# Reading a minibinder's interface with a 2'-5' RNA ligase family protein

The starting design is a 73-residue minibinder whose long first strand pairs with strands of its target, a 2'-5' RNA ligase family protein from Hyphomonas. Its third strand follows another target strand, its helix meets a helical patch, and its acidic tail reaches toward target arginines. All structures and binding effects here, however believable, are computed rather than measured.

Target sequence: MVIKALALAQGAPAYQAHLTLGTLEQAASDLSEVIAALRGLVLEPTGIAETDVFTKSLFVQFEASTPLLAARSQLEKLPGFRPGRAFDPHISLCYGAPPEGSAAQRDVQDLLSAPVRFDRLVAVNITLPIESYADVMAWSVAGTY

Starting design: GRPPRPRVRAVLLSLPPLARIRPSAAAAEEFERRRRHLRRYTLPLPNGGTETLLLLPGYPPAEPADDDDDDAQ

Structure prediction before any mutation:
């Protein structure tokens, strides 16, 4: 898929496509209300974006639909929720500089042609900030729901 | 950031490792119409870099979020 093809072109490890709903300062939390809010959710893409930031080099932006915002709101209520700037739902297509012209490629733009459905919620231990592939490779799954 | 490197728990919506999603014929035709009207924006970022966006009609850019490096992206 696009993520795997870009990782191959960059000489980087492939990773699972995901949208980050938020982060928590604490390990154990009851995610049942977040999961309940996410049932049947599809994500509507709105565009492709690029920046010079390692973790946001090339990504698909998504509509912040009412069900998605409801799930984020349930997460925000949990103890240890790590506040930040406004929720900007997106799926990163790669880390670090993409091949030149990637945003214009047909395969990338075709990601805007259909909604995206996720199949699970995953809790992952990470050390911030993510600045290199070594940081990405250090991710460890804490739970799958 | 310069603070200690906090260890946090990211909550992710994970997608299946499936092949490219194919739209219906009607959706593909509608997308081709909308794709011809993708709007390009170039916005400055607080770090001195830029953000380039190609957005579908009806979705103007929001203010850039400069704290997204806290996410597991």

Residues belong to the binder unless labelled as the target's. Each mutant is built on and compared with the current lead, initially the starting design.

## R9->P/L56->P

What do prolines do in the first strand and just beyond the third?

Prediction: Binding is reduced. R9 and L56 make backbone hydrogen bonds with target L24 and T46, respectively, whereas the mutant cannot be placed reliably. Proline lacks an amide hydrogen, so either replacement could disrupt pairing.

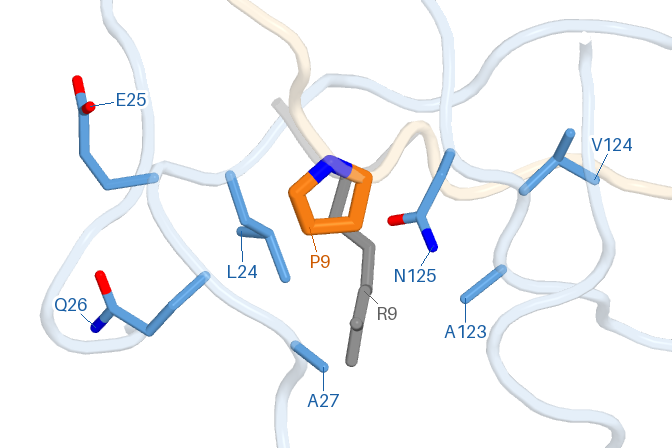
R9->P near target L24 and N125, with the old side chain gray, the new orange and target residues blue. The close-ups each come from a single predicted structure, whose polar contacts are dashed; the text counts only contacts that most of the models share.

## R7->K

Can lysine stand in for this loop arginine?

Prediction: Binding is essentially unchanged. R7 hydrogen-bonds to target T127, which lysine only grazes, so that bond seems dispensable in this pose.

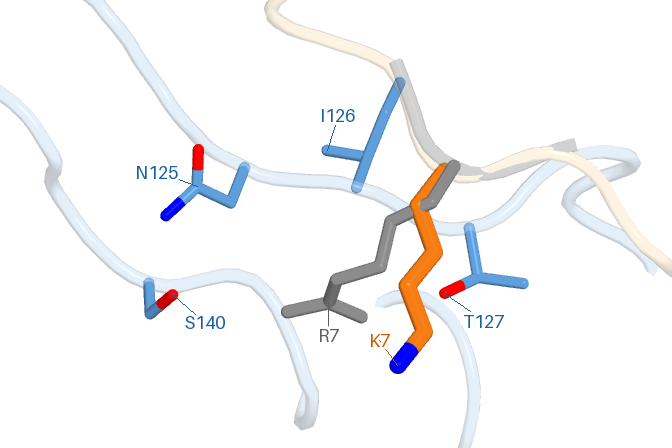
R7->K beside target I126 and T127.

## R20->G/Q73->M

What about glycine in the first strand and methionine at the tail's tip?

Prediction: The mutant scores about level with the current lead. R20 has little contact to lose. M73 leaves target T55, K56 and H90 for a patch including target I126 and W139, but A72 loses those two partners, perhaps an even exchange.

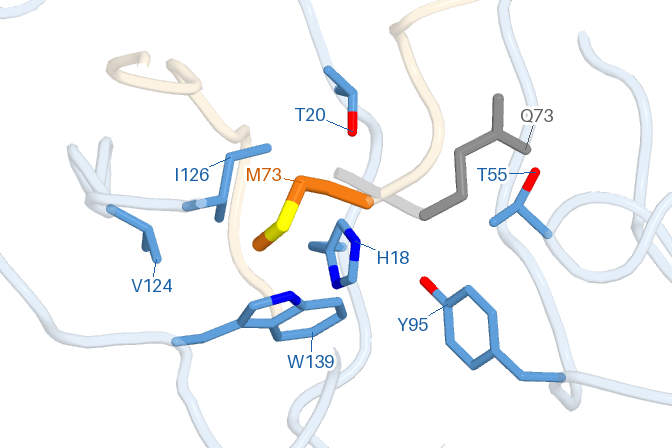
Q73->M among target H18, T20, I126 and W139.

## L54->N/Q73->S

How do small polar residues fare in the third strand and tail?

Prediction: This pair scores below the current lead. L54 pairs with target I48 and touches target A103, while Q73 hydrogen-bonds to target H90. No dependable pose emerges for the mutant, leaving the cause unresolved.

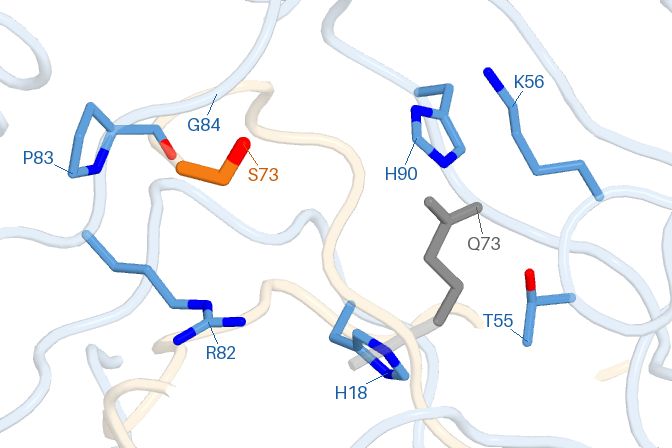
Q73->S, laid onto the earlier pose, near target T55, K56 and H90.

## D71->G

Does the tail need this aspartate?

Prediction: Binding stays about the same. D71 rests against target T20, and glycine scarcely reaches it, suggesting a minor contact.

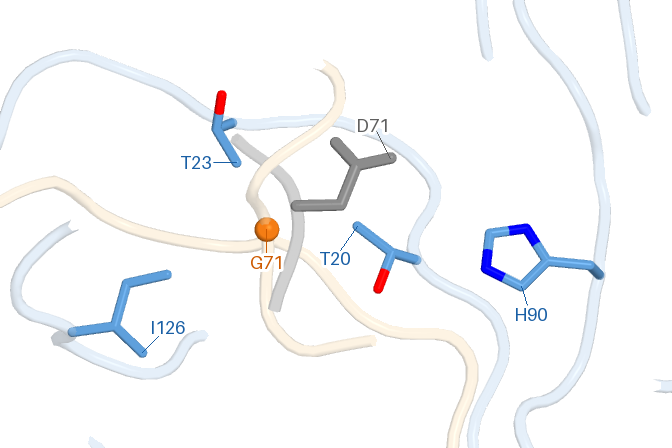
D71->G near target T20 and T23.

## P16->L

What happens when leucine replaces a first-strand proline?

Prediction: Binding is greatly improved, and this mutant becomes the current lead. P16 merely rests against target D119. L16 forms backbone hydrogen bonds with target D119 and R120, while its side chain meets target Q16, H18 and V122.

The strand also slips by two residues: V8 now pairs with target L128, and A10 with target I126. R7 takes over from R5 in the salt bridge to target D135. Restoring an amide hydrogen plausibly permits this new register, so the gain may extend well beyond leucine's own contacts.

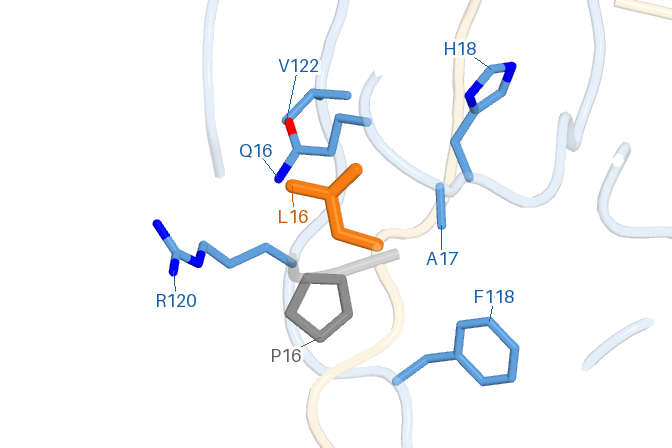
P16->L, with the old binder laid onto the new pose, near target Q16, H18, R120 and V122.

## R20->H

Can histidine serve at the end of the first strand?

Prediction: Binding is sharply reduced. In the shifted pose, R20 hydrogen-bonds to target S113 and the backbone of target D110. Histidine lies against target A114 and V116 but makes neither bond, probably for lack of reach. Glycine's earlier tolerance belongs to a pose where R20 is hardly engaged.

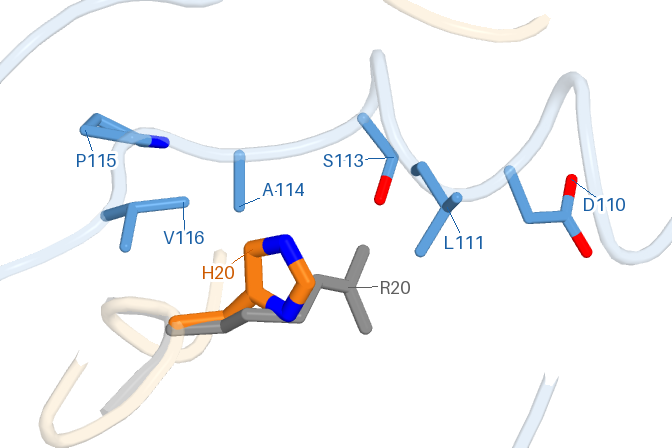
R20->H near target D110, S113, A114 and V116.

## L45->M/L53->Q

What follows from replacing leucines in the second and third strands?

Prediction: The mutant scores above the current lead, and both replacements carry forward. M45 keeps the contact with target T51, while position 53 turns from target A49 to target Q61. Y59 gains a hydrogen bond to target E63. Glutamine may suit this polar surface, though neither replacement is tested alone.

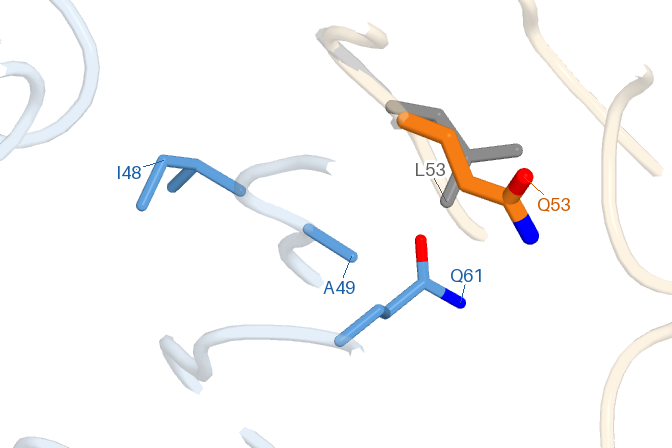
L53->Q beside target A49 and Q61.

## R35->I/T50->V

Suppose the helix and third strand each take a branched hydrophobic residue: what changes?

Prediction: Binding is about unchanged. I35 still touches target Q109 but gives up arginine's hydrogen bond to it. It also removes a positive charge near target R106, which may compensate. Position 50 remains peripheral.

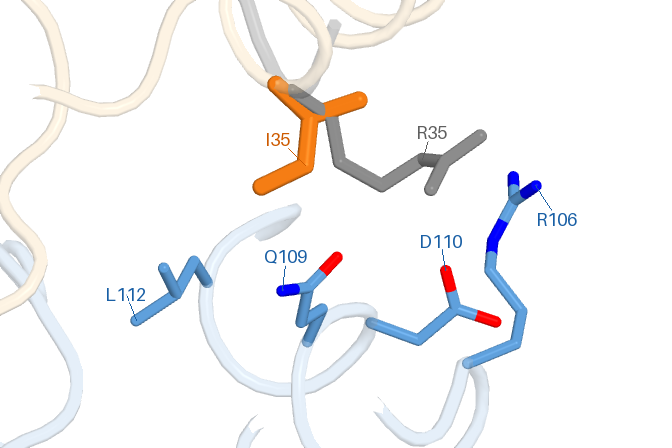
R35->I near target R106 and Q109.

## R7->K/L55->Y

How does the loop lysine fare alongside a third-strand tyrosine?

Prediction: The mutant scores far below the current lead. K7 retains the salt bridge to target D135. Unlike the scarcely engaged leucine, Y55 hydrogen-bonds to target T46 and Q61, but Q53 loses target Q61 and Y59 loses target E63. Tyrosine may be displacing its neighbours, although lysine has no separate test in this pose.

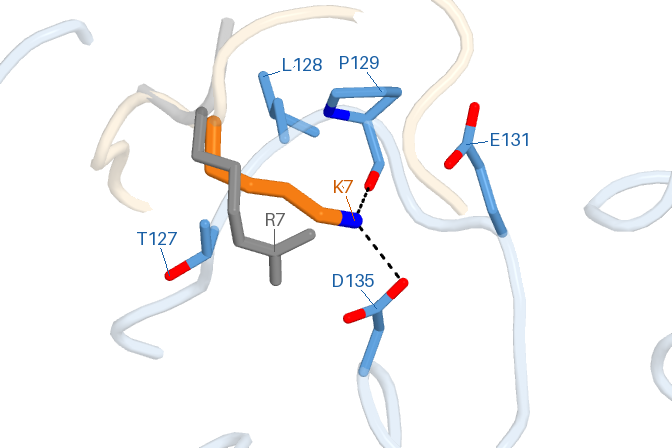
R7->K near target T127, P129 and D135.

## V11->S/L18->V

Does shrinking these first-strand side chains matter?

Prediction: Binding hardly moves. S11 sheds valine's contacts with target Q26, A27 and A123, while V18 adds target F118. Backbone bonds to target L24 and R117 persist and may matter more here.

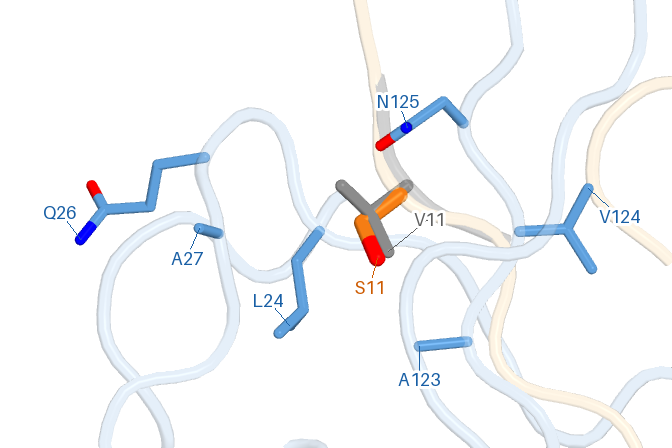
V11->S near target L24, Q26, A27 and A123.

## L13->I

What if this first-strand leucine becomes its isomer?

Prediction: The two score about alike. Isoleucine keeps the backbone bonds to target L21 and G22 and exchanges target L31 for target L24 within the same hydrophobic cluster, which apparently accepts either shape.

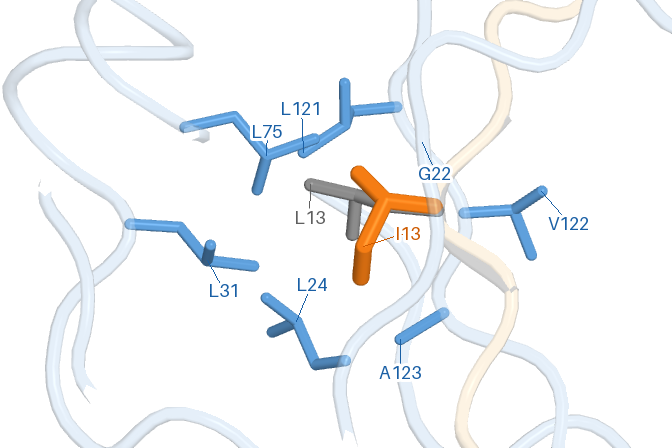
L13->I among target L24, L31, L75 and L121.

## A19->G

Is this first-strand methyl group needed?

Prediction: Binding is effectively unchanged. Glycine preserves alanine's backbone pairing with target R117, although R20 loses touch with target A114.

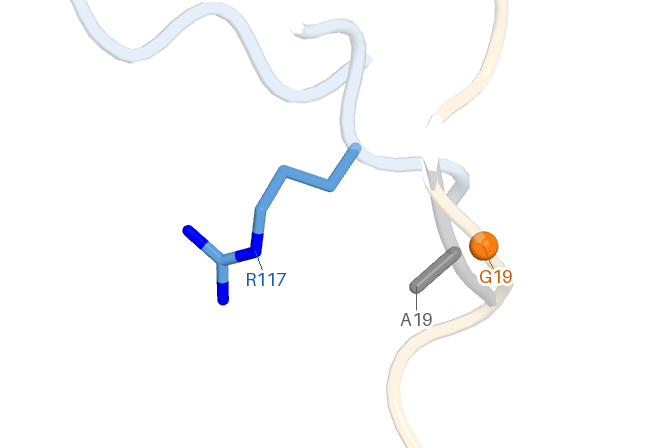
A19->G beside target R117.

## D67->P/Q73->I

How does the tail respond to proline and isoleucine?

Prediction: Binding is improved, making this the current lead. D67 only brushes target R85, whereas P67 settles against target V53. Position 73 trades side-chain contacts with target K56 and H90 for target W139, and its backbone bonds to target T20 and H90. Added hydrophobic contact or a stiffer tail could explain the pair's gain.

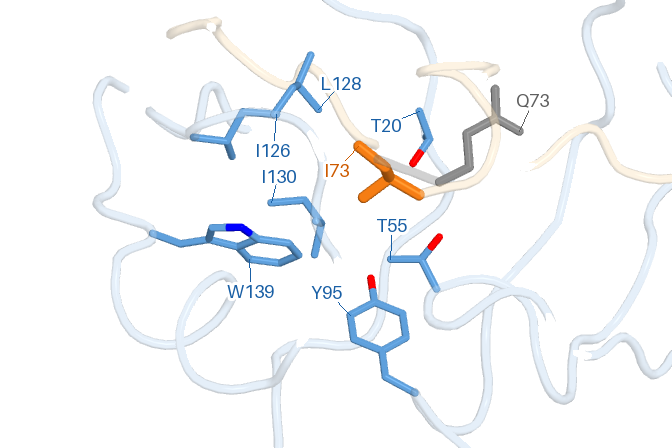
Q73->I near target T20, I126 and W139.

## R5->K/L54->V

What comes of conservative replacements in the opening loop and third strand?

Prediction: The mutant roughly ties the current lead. K5 still meets target P129, and V54 retains backbone pairing with target I48, consistent with valine's liking for strands.

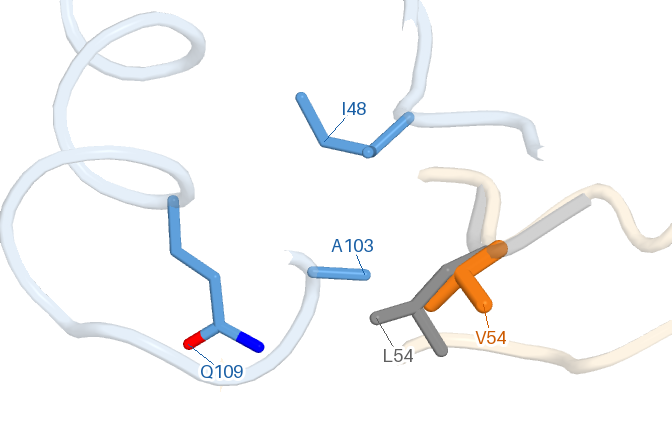
L54->V near target I48 and A103.

## D66->Q/I73->W

What if the tail loses a charge and takes a larger tip?

Prediction: Binding is reduced. Q66 stays against target R85 but forfeits the salt bridge. W73 reaches target Y95, I130 and V136, yet loses the backbone bond to target H90, which passes to A72. Lost charge pairing or added bulk could be responsible.

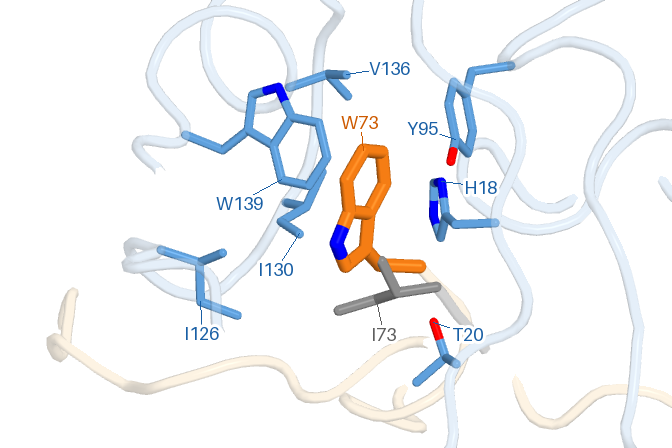
I73->W among target Y95, I130, V136 and W139.

## R35->N/T52->V

And how do asparagine in the helix and valine in the third strand compare?

Prediction: This mutant scores below the current lead. V52 keeps its backbone bond with target E50, but N35 loses arginine's hold on target Q109, and E32's salt bridge to target R106 disappears. Since isoleucine is tolerated at 35, asparagine's poorer packing or helix preference may matter, though valine could share the blame.

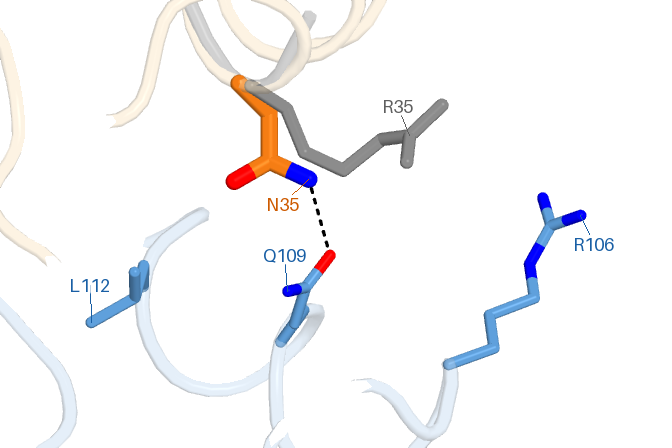
R35->N near target R106, Q109 and L112.

## The overall lead and what this target wants

The best design carries P16->L/L45->M/L53->Q/D67->P/Q73->I. Its predicted binding is greatly improved over the start, and its interface is modelled with confidence.

Final design: GRPPRPRVRAVLLSLLPLARIRPSAAAAEEFERRRRHLRRYTLPMPNGGTETQLLLPGYPPAEPADPDDDDAI

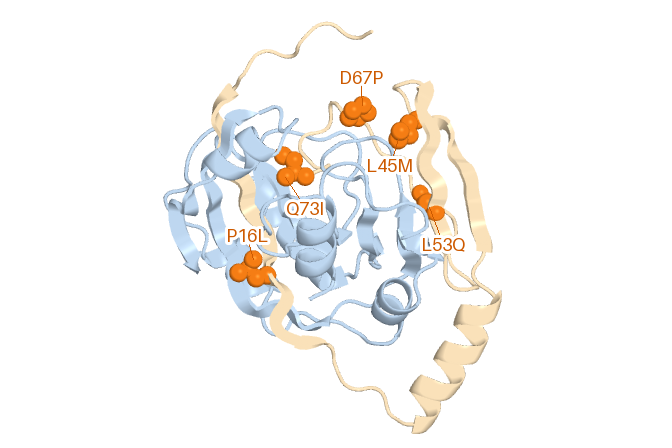
The final complex, with the target pale blue, the binder pale orange and side chains that differ from the start as orange spheres.

The predictions favor extended backbone pairing along the first strand, with leucine rather than proline at 16. Hydrophobic residues at 13 and 15 face the target's leucine-rich interior, and arginine at 20 reaches target D110 and S113. Positions 11, 18 and 19 accept smaller residues while pairing persists.

Backbone bonds from 52, 54 and 56 hold another target strand, with M45 and Q53 favored together. Position 35 appears to want a side chain that reaches target Q109. In the tail, the predictions favor P67 with I73, alongside an aspartate at 66 facing target R85.

They disfavor histidine at 20 and the pairs R9->P/L56->P, L54->N/Q73->S, R7->K/L55->Y, D66->Q/I73->W and R35->N/T52->V. Extra contacts from a bulky aromatic do not ensure better predicted binding when established polar contacts are lost alongside them.